The target is a phosphopantetheine-binding protein from Burkholderiaceae: MKAAIRTILSEVARLDVPVESLDDQADLYAAGLSSLATVHVMLAMENTLGIEIPDRLLTRQLFRSISSLAAAAEQIKQEQEAA

The starting binder is a nanobody (VHH): EVQLVESGGGVVQPGGSLRLSCAASGFDGVFDFMYWYRQAAGIERELIASIDIGGDTDYVDSVKGRFTISRDNSENTMYLQMNSLRAEDTGLYYCTAIHIDELPDDFRIPRYWGQGTLVTVSS

Predicted starting complex, target first:
């Protein structure tokens, strides 16, 4: 999951630093993630991972780090499979 | 309540044109991001075109040069001009809009969906 998130961020997030230079807990907003870029990341995650992120998770906390994005994506995939 | 209503779908011949509209009601503001999905039978939804609040657009390769997305912020309306239509463009076209709701210590990304308008390209 984290490798897929890193690929998505490198393609759409337009960060000020290379994604490779960030650890999993690094603050993406401090790395240059704009509010508009969060929409691009959300759309790329949904399209690439085949998930639909529920509105309750679309908050600033979701986009904080690679770890927060990956954890949410895993949880959503498990919920979709159980449905 | 915020509602998105698509219109402009219909049956056209190959090579024809349609202009889709997405009108928003119940929203007091300007959406930060608006976009079109399409869904053909038996296929997952495909994001085909997007436009942000600054007017920057993006398209998938399959529609570049044929489709044009635009928006009228004074009417809270988005358009999709579809030219040179082909049978492969047949599907249900959904409008989607996003408002980034900035809060003092957080933000929300409310996302709104339309019901879809059907486009059929057939001779």
């Amino acid at each position: 999951m984290k490798a897929a998130i890193r690929t998505i961020l490198s393609e759409v997030a337009r960060l000020d630093v290379p994604v490779e230079s960030l650890d999993d807990q690094a603050d993406l907003y401090a790395a240059g993630l704009s509010s508009l870029a969060t929409v691009h990341v959300m759309l790329a995650m949904e399209n690439t991972l085949g998930i639909e992120i529920p509105d309750r998770l679309l908050t600033r906390q979701l986009f904080r780090s690679i770890s927060s994005l990956a954890a949410a994506a895993e949880q959503i995939k498990q919920e979709q499979e159980a449905a | 309540e915020v509602q998105l209503v698509e219109s402009g779908g219909g049956v056209v011949q190959p090579g024809g044109s349609l202009r889709l509209s997405c009108a928003a009601s119940g929203f007091d503001g300007v959406f930060d991001f608006m976009y079109w999905y399409r869904q053909a039978a038996g296929i997952e939804r495909e994001l085909i075109a997007s436009i942000d609040i600054g007017g920057d657009t993006d398209y998938v390769d399959s529609v570049k040069g044929r489709f044009t997305i635009s928006r009228d912020n004074s009417e809270n309306t988005m358009y999709l001009q579809m030219n040179s239509l082909r049978a492969e463009d047949t599907g249900l076209y959904y409008c989607t809009a996003i408002h980034i709701d900035e809060l003092p210590d957080d933000f929300r990304i409310p996302r709104y969906w339309g019901q879809g308008t059907l486009v059929t390209v057939s001779s």

Residues are numbered sequentially along each chain, without an antibody numbering scheme. Every structure and every shift in binding described here comes from computation rather than measurement.

The site centres on a helical stretch of the target, where L36, V39, M42 and L43 form a hydrophobic surface among the polar S35, T38, H40 and E46. Beside it, target loop residues I53, L58 and T59 lead toward R60 and F63. The nanobody meets the helix with all three of its binding loops, CDR1 to CDR3, and the long CDR3 also runs along the target loop. Each mutant is made from the baseline, the best design so far, and compared with it.

The first mutant combines F107T, R108L, I109A and R111H in CDR3. Binder F107 rests against target Y29, T38 and R60, R108 against target T59, and I109 against target F63, while R111 forms a salt bridge with target E46. The mutant is predicted to bind more weakly. It has no reliable pose, so its contacts are unknown, but losing both nonpolar bulk and positive charge is a plausible cause.

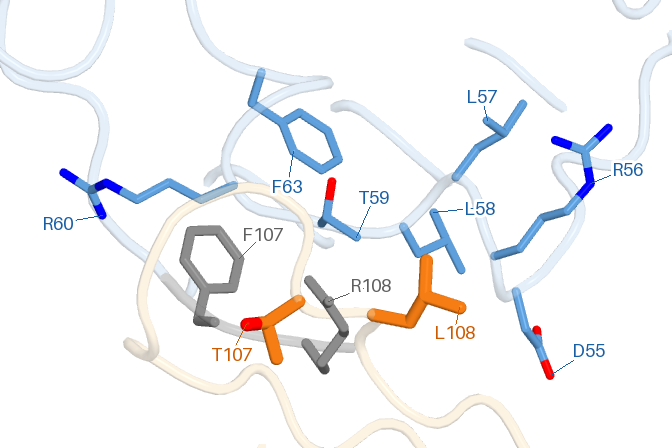
R108L and F107T are overlaid on the baseline pose near target T59, R60 and F63, with old side chains gray, new ones orange and target residues blue. These views use one predicted model apiece and draw its polar contacts as dashes; the text goes by what most predictions agree on, which may be fewer bonds.

F33W changes a CDR1 ring that touches target L36, V39, H40 and L43. The replacement is predicted to impair binding, and the nanobody cannot be placed with confidence. Tryptophan's larger double ring may be too bulky for a position so close to the helix.

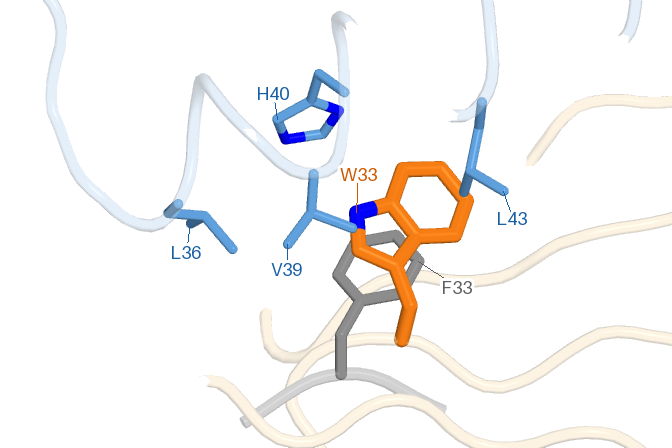
F33W is shown with target L36, V39, H40 and L43.

R111Y replaces an arginine that lies against target M42, pairs with target E46 and hydrogen-bonds to the backbone of target I53. The modelled interaction gets weaker, and no dependable pose emerges. Tyrosine could cover a methionine, but it has no charge to offer a glutamate, which probably matters here.

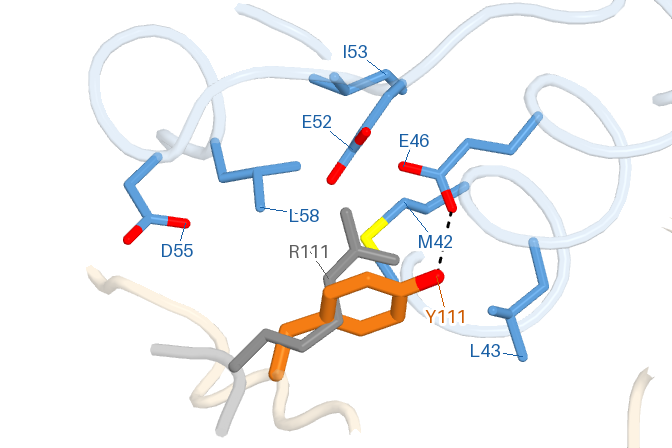
R111Y is shown near target M42, E46 and I53.

Next come I100S, D106L, F107Y and I109F. Binder I100 touches target S35 and V39, D106 and F107 hydrogen-bond to the backbone of target R60, and I109 pairs backbone to backbone with target L58. The set is predicted to be deleterious. With the pose uncertain, lost packing at 100 cannot be separated from a lost bond at 106 or crowding at 107 and 109.

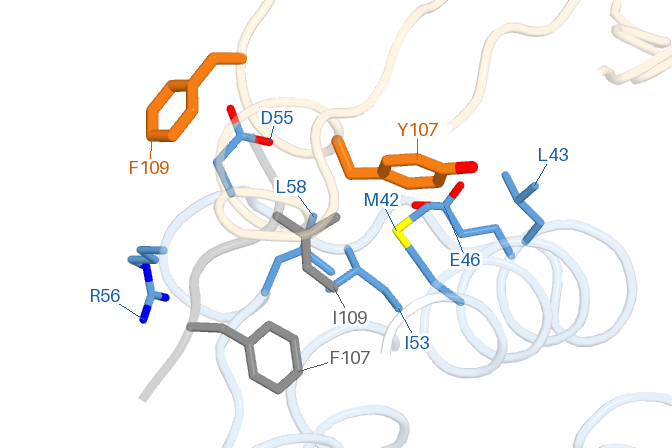
F107Y and I109F are overlaid on the baseline pose, with target M42, I53 and L58.

F33L, D52T, E102H and P104G span all three loops. Binder F33 covers the helix, D52 touches target L36, E102 hydrogen-bonds to target S35, and P104 has no lasting contact. The combination is predicted to be neutral, so the baseline stays. L33 keeps only target V39, while T52 and H102 merely graze target H40 and S35, respectively. Binder I109 gains a contact with target V39, which may offset the losses.

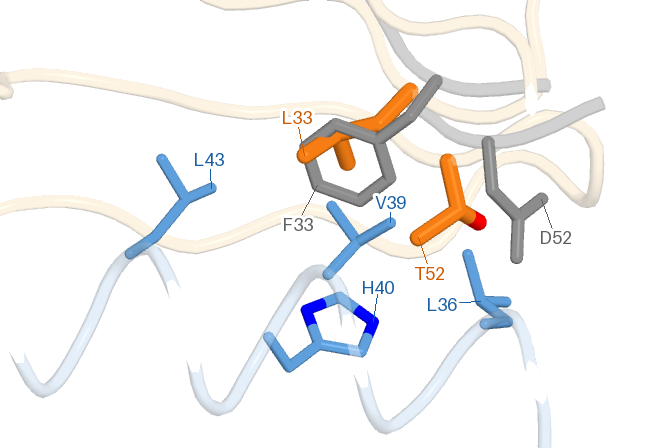
F33L and D52T appear beside target L36, V39, H40 and L43.

Y35I alters a CDR1 residue that leans on target L43. This mutant is predicted to bind more tightly and becomes the baseline. I35 still touches that leucine, and binder framework residue L47 now joins it, although binder I109 loses its backbone bond to target L58. The smaller side chain may let the framework settle closer to the helix.

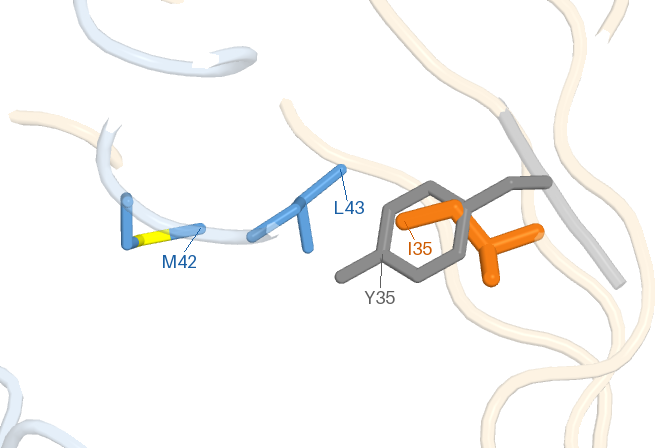
Y35I is shown with target M42 and L43.

I35W, D52Q, D106Q and R111N arrive together. The old residues contact target L43, L36, R60 and E46, respectively, the last through the salt bridge. Binding is predicted to be much weaker, and the model settles on no trustworthy arrangement. Asparagine is short and uncharged, and tryptophan may crowd the helix, but neither effect is isolated.

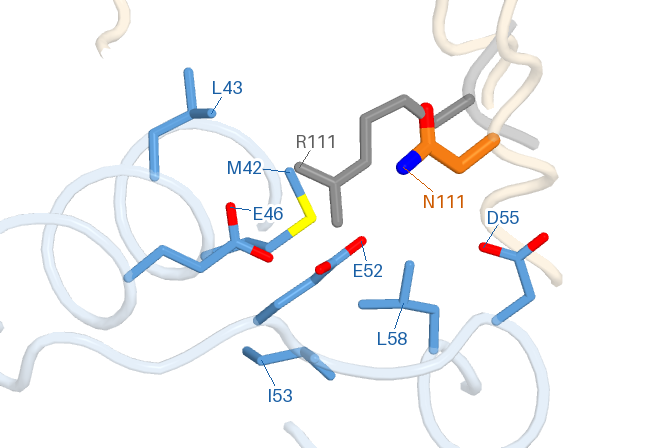
R111N is shown near target M42, E46 and I53.

In the mutant with D52I, I98A, I100V and D106I, both original isoleucines touch target V39, while binder D52 meets target L36 and D106 bonds to the backbone of target R60. These replacements are predicted to impair binding severely. There is no reliable structure to inspect, though trimming two side chains around one valine could leave a gap, and isoleucine cannot make a side-chain hydrogen bond.

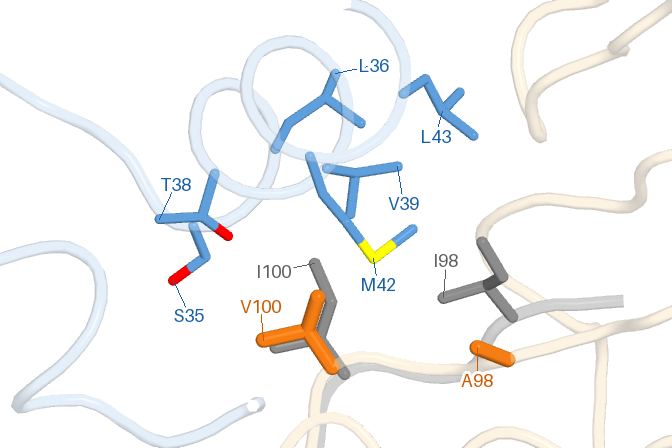
I100V and I98A appear with target S35, V39 and M42.

The next mutant carries D56G, I98V, D106R and R111K. Binder D56 in CDR2 has no steady partner, whereas I98, D106 and R111 engage target V39, R60 and E46, respectively. The modelled interaction weakens. V98 keeps its contact and K111 keeps the salt bridge, but the lysine misses target M42 and I53. R106 holds nothing steadily, and binder L47 leaves target L43. Charge alone may not reproduce what arginine does at 111, though the lost bond at 106 could matter as much.

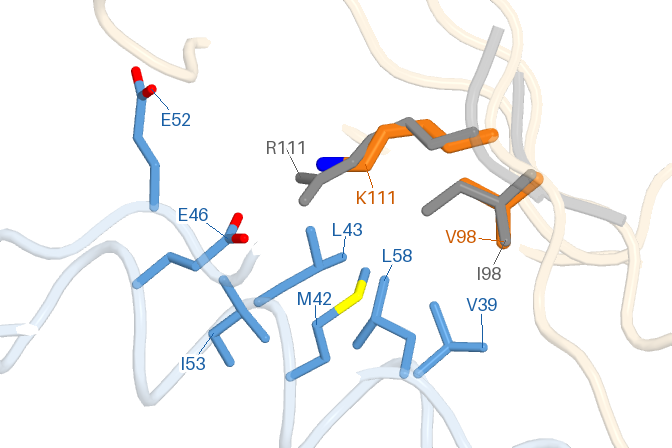
R111K and I98V appear with target V39, M42 and E46.

F33L, I100V, F107L and R111P reach across the site. Binder F33 and I100 sit on the helix, F107 now touches target Y29, T59 and R60, and R111 links target M42, E46 and I53. The set is predicted to be strongly deleterious and leaves the pose unresolved. Every side chain shrinks, and proline also removes a charge and constrains the backbone, so several causes are possible.

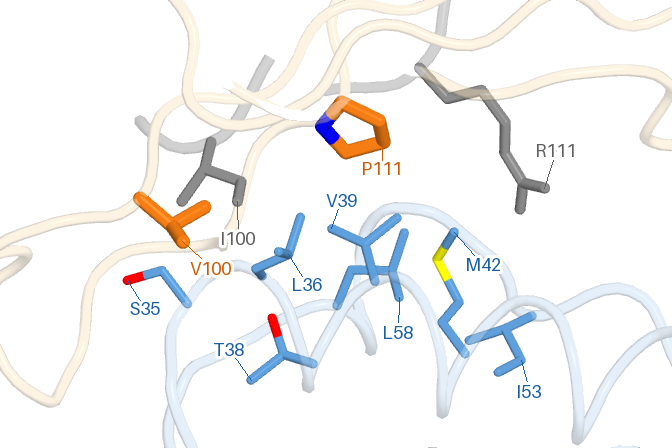
R111P and I100V are shown with target V39, M42 and I53.

Another mutant joins F33L, D58R, I98V and E102H. Binder F33 and I98 share target V39, E102 bonds to target S35, and D58 in CDR2 makes no stable contact. The combination is predicted to improve binding, and all four replacements are carried forward. L33 touches target V39 and L43, V98 reaches target V39 and M42, and H102 only brushes target S35. R58 skims target E11, V12 and H40. A positive charge in place of a negative one near that glutamate may help, but no mutant tests it alone.

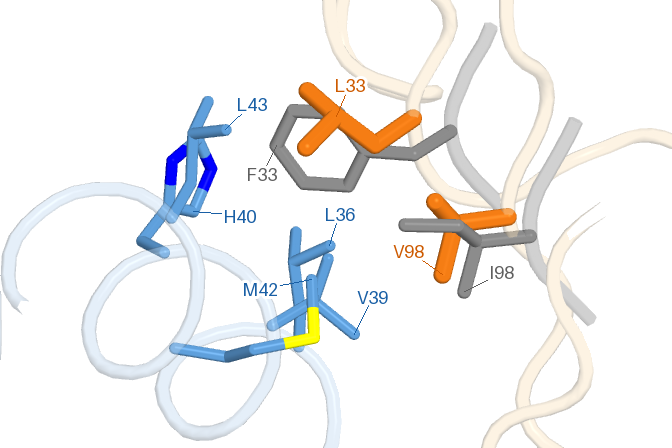
F33L and I98V are shown with target V39, M42 and L43.

I35Y, R58K and H99Y follow. Binder I35 rests on target L43, R58 has only those glancing contacts, and H99 in CDR3 has no steady partner. The modelled interaction gets stronger, making this the baseline. The restored Y35 touches target L43, K58 grazes target V12 and H40, Y99 finds no lasting contact, and binder V98 loses target M42. These contacts do not explain the gain, particularly as isoleucine was favored at 35 earlier.

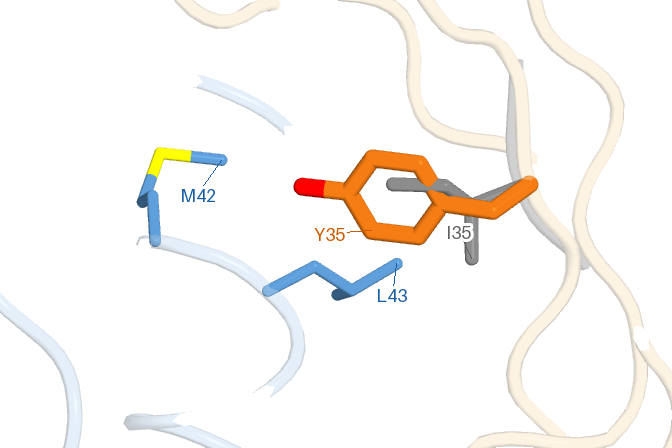
I35Y appears beside target M42 and L43.

D32M, L33M, I100Y and R111Y alter CDR1 and CDR3. Binder D32 lightly touches target L36 and V39, L33 and I100 both press on that valine, and R111 holds target E46 and I53. The mutant is predicted to bind far more weakly, with no credible pose. R111Y was unfavorable alone in the starting design, and a large ring at 100 may add crowding.

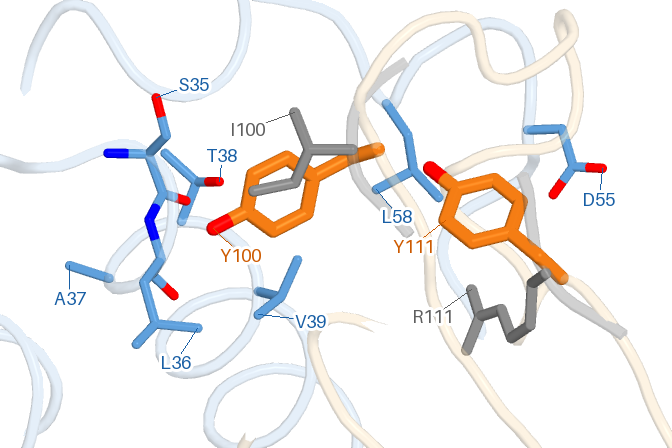
R111Y and I100Y are overlaid on the baseline pose, with target S35, V39 and L58.

The next replacements are I53Y, K58S, I100L and F107Y. In CDR2, binder I53 touches target L36 and K58 skims target V12 and H40. Binder I100 sits on target S35 and V39, and F107 nestles among target Y29, T38, T59, R60 and F63. Predicted binding falls sharply, and the geometry is uncertain. An added hydroxyl may fit poorly in the close surroundings of 107, although the other replacements could also be responsible.

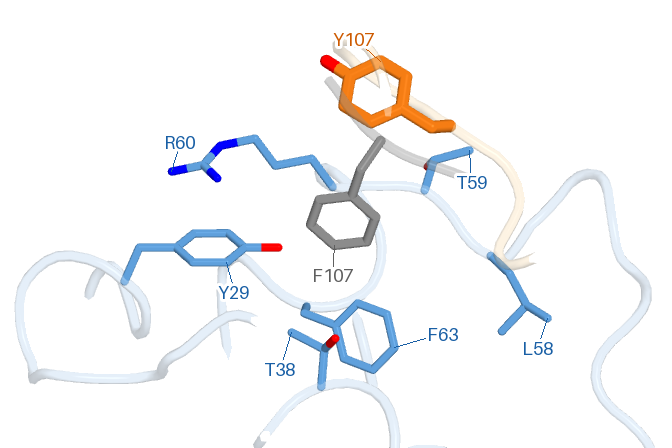
F107Y is overlaid on the baseline pose, with target Y29, T38, R60 and F63.

I100Q changes only the CDR3 isoleucine that lies against target S35 and V39. It is predicted to be highly deleterious. No convincing pose results, but the likely reason is that a flexible, polar amide substitutes poorly for a branched hydrocarbon against valine. Burying an amide strips away its water, which is costly unless new hydrogen bonds compensate.

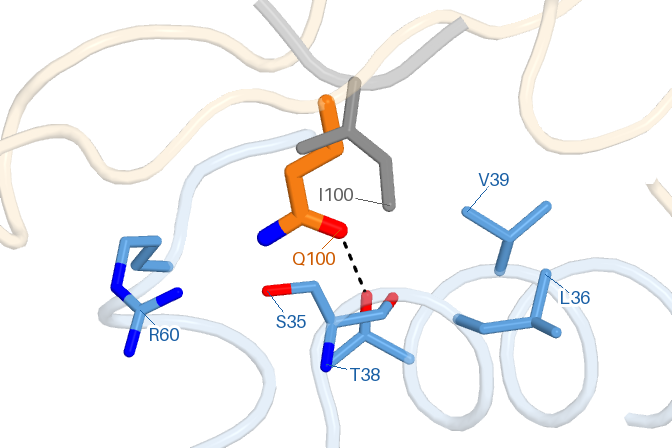
I100Q is shown with target S35, L36 and V39.

P110L replaces a CDR3 proline that lies between binder I109 and R111 and has no steady target contact. The replacement is predicted to be beneficial and joins the baseline. L110 makes no lasting contact either, but its neighbours' contacts change. Binder I109 gains target T38, and F107 recovers its backbone bond with target R60 while giving up target T59 and F63. Removing proline's constraint may let the loop fit the target better.

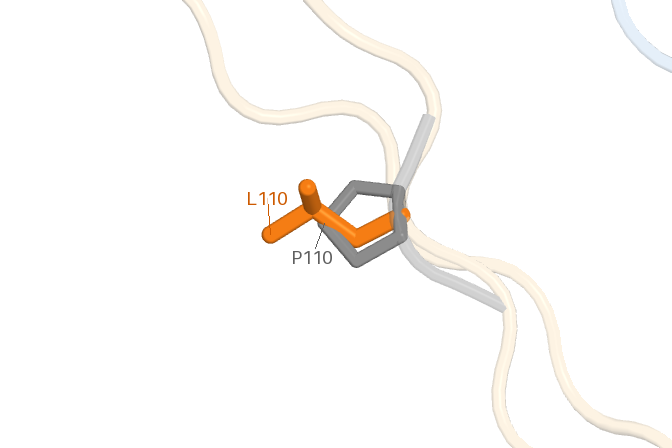
P110L is shown with no target residue close enough to draw.

Y35F removes just the hydroxyl from the binder ring that touches target L43. The modelled interaction becomes much weaker. F35 still meets that leucine, but binder L33 and L47 both lose it, and L47 also loses target N47. Isoleucine lacks a hydroxyl too and was favored in an earlier baseline, so the effect probably depends on how the surrounding residues pack.

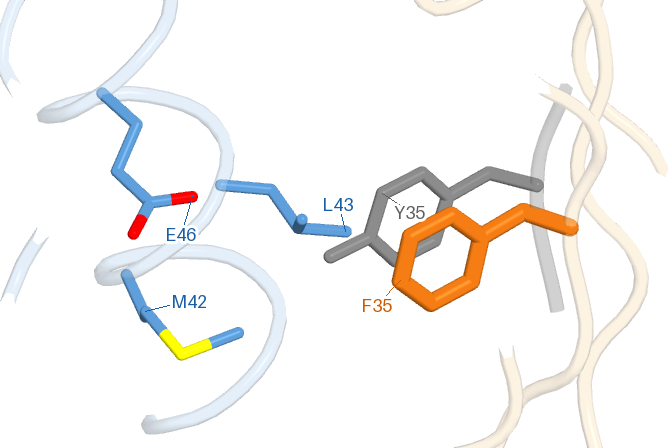
Y35F appears with target M42, L43 and E46.

S50Y, D52Y, D106G and R111V change CDR2 and CDR3. Binder S50 grazes target L43, D52 now hydrogen-bonds to target H40, D106 bonds to target R60, and R111 engages target M42, E46 and I53. The set is predicted to impair binding greatly. Y52 preserves the histidine bond, while Y50 and G106 only brush target H40 and R60, respectively, and V111 retains just target M42. Elsewhere, binder Y37 and I100 gain contacts as binder L47 and I53 lose them. The missing polar links at 106 and 111 are plausible causes.

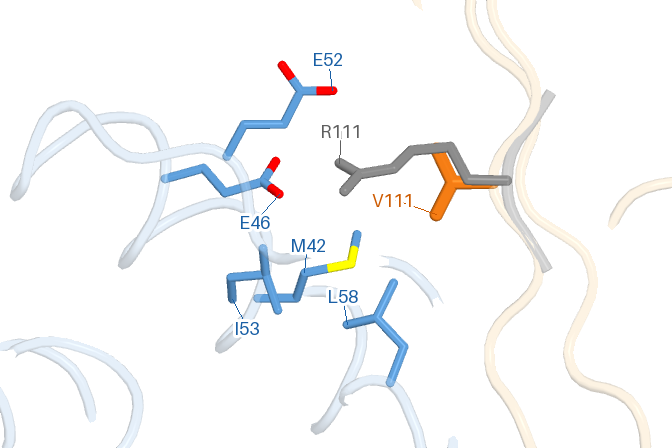
R111V is shown near target M42, E46 and I53.

I100L, F107S and I109M all lie in CDR3. Binder I100 touches target S35 and V39, F107 sits against target Y29, T38 and R60, and I109 contacts target T38, V39, L58 and F63. This mutant is predicted to bind more weakly. L100 and M109 keep the old contacts, and M109 picks up target M42 as binder R111 loses it. S107 only skims target T59 and R60, so losing the ring and its backbone bond seems the likeliest cause, though it is not isolated.

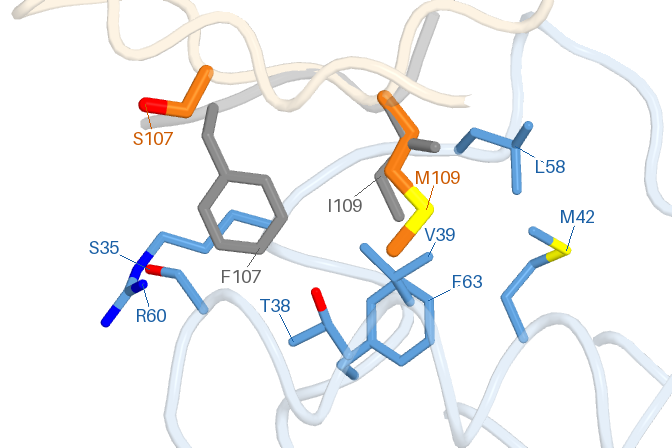
I109M and F107S appear with target T38, M42, R60 and F63.

The best design overall is the baseline established by P110L. It differs from the start by F33L, D58K, I98V, H99Y, E102H and P110L, has a confidently modelled interface, and is predicted to bind far more tightly than the starting nanobody.

Its sequence is: EVQLVESGGGVVQPGGSLRLSCAASGFDGVFDLMYWYRQAAGIERELIASIDIGGDTKYVDSVKGRFTISRDNSENTMYLQMNSLRAEDTGLYYCTAVYIDHLPDDFRILRYWGQGTLVTVSS

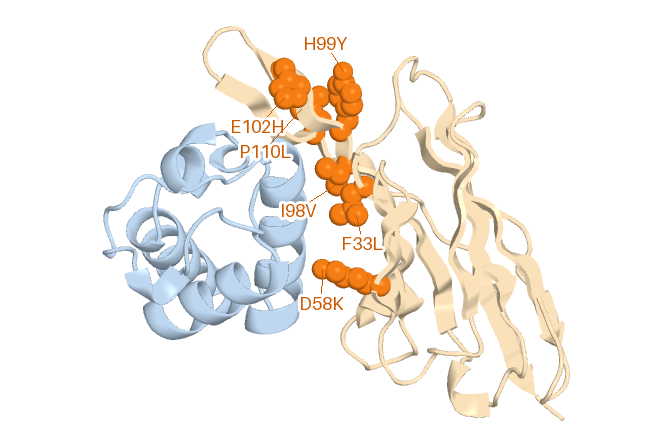
The final complex shows the target in pale blue and the binder in pale orange, with side chains that differ from the start as orange spheres.

Against this target, the predictions favor medium-sized hydrophobic side chains on the helix. Binder L33, V98, I100 and I109 surround target V39, binder I53 covers target L36, and binder L33, Y35 and L47 share target L43. Position 35 takes tyrosine or isoleucine, apparently depending on context.

Along the target loop, they favor phenylalanine at binder 107, backbone hydrogen bonds from 107 and 109 to target R60 and L58, and aspartate at 106. Arginine suits 111, where it combines packing, a salt bridge to target E46 and a bond to the target backbone. Leucine is preferred to proline at 110 despite making no steady contact. In the final model, binder R45, D52 and D56 add polar links to target E52, H40 and R14, respectively, though none is tested alone.

The single replacements argue against tryptophan at binder 33, phenylalanine at 35, glutamine at 100 and tyrosine at 111. Every mutant that alters D106 or F107 is also predicted to bind more weakly, always alongside other changes, so the predictions favor keeping both, with less certainty about each one's share.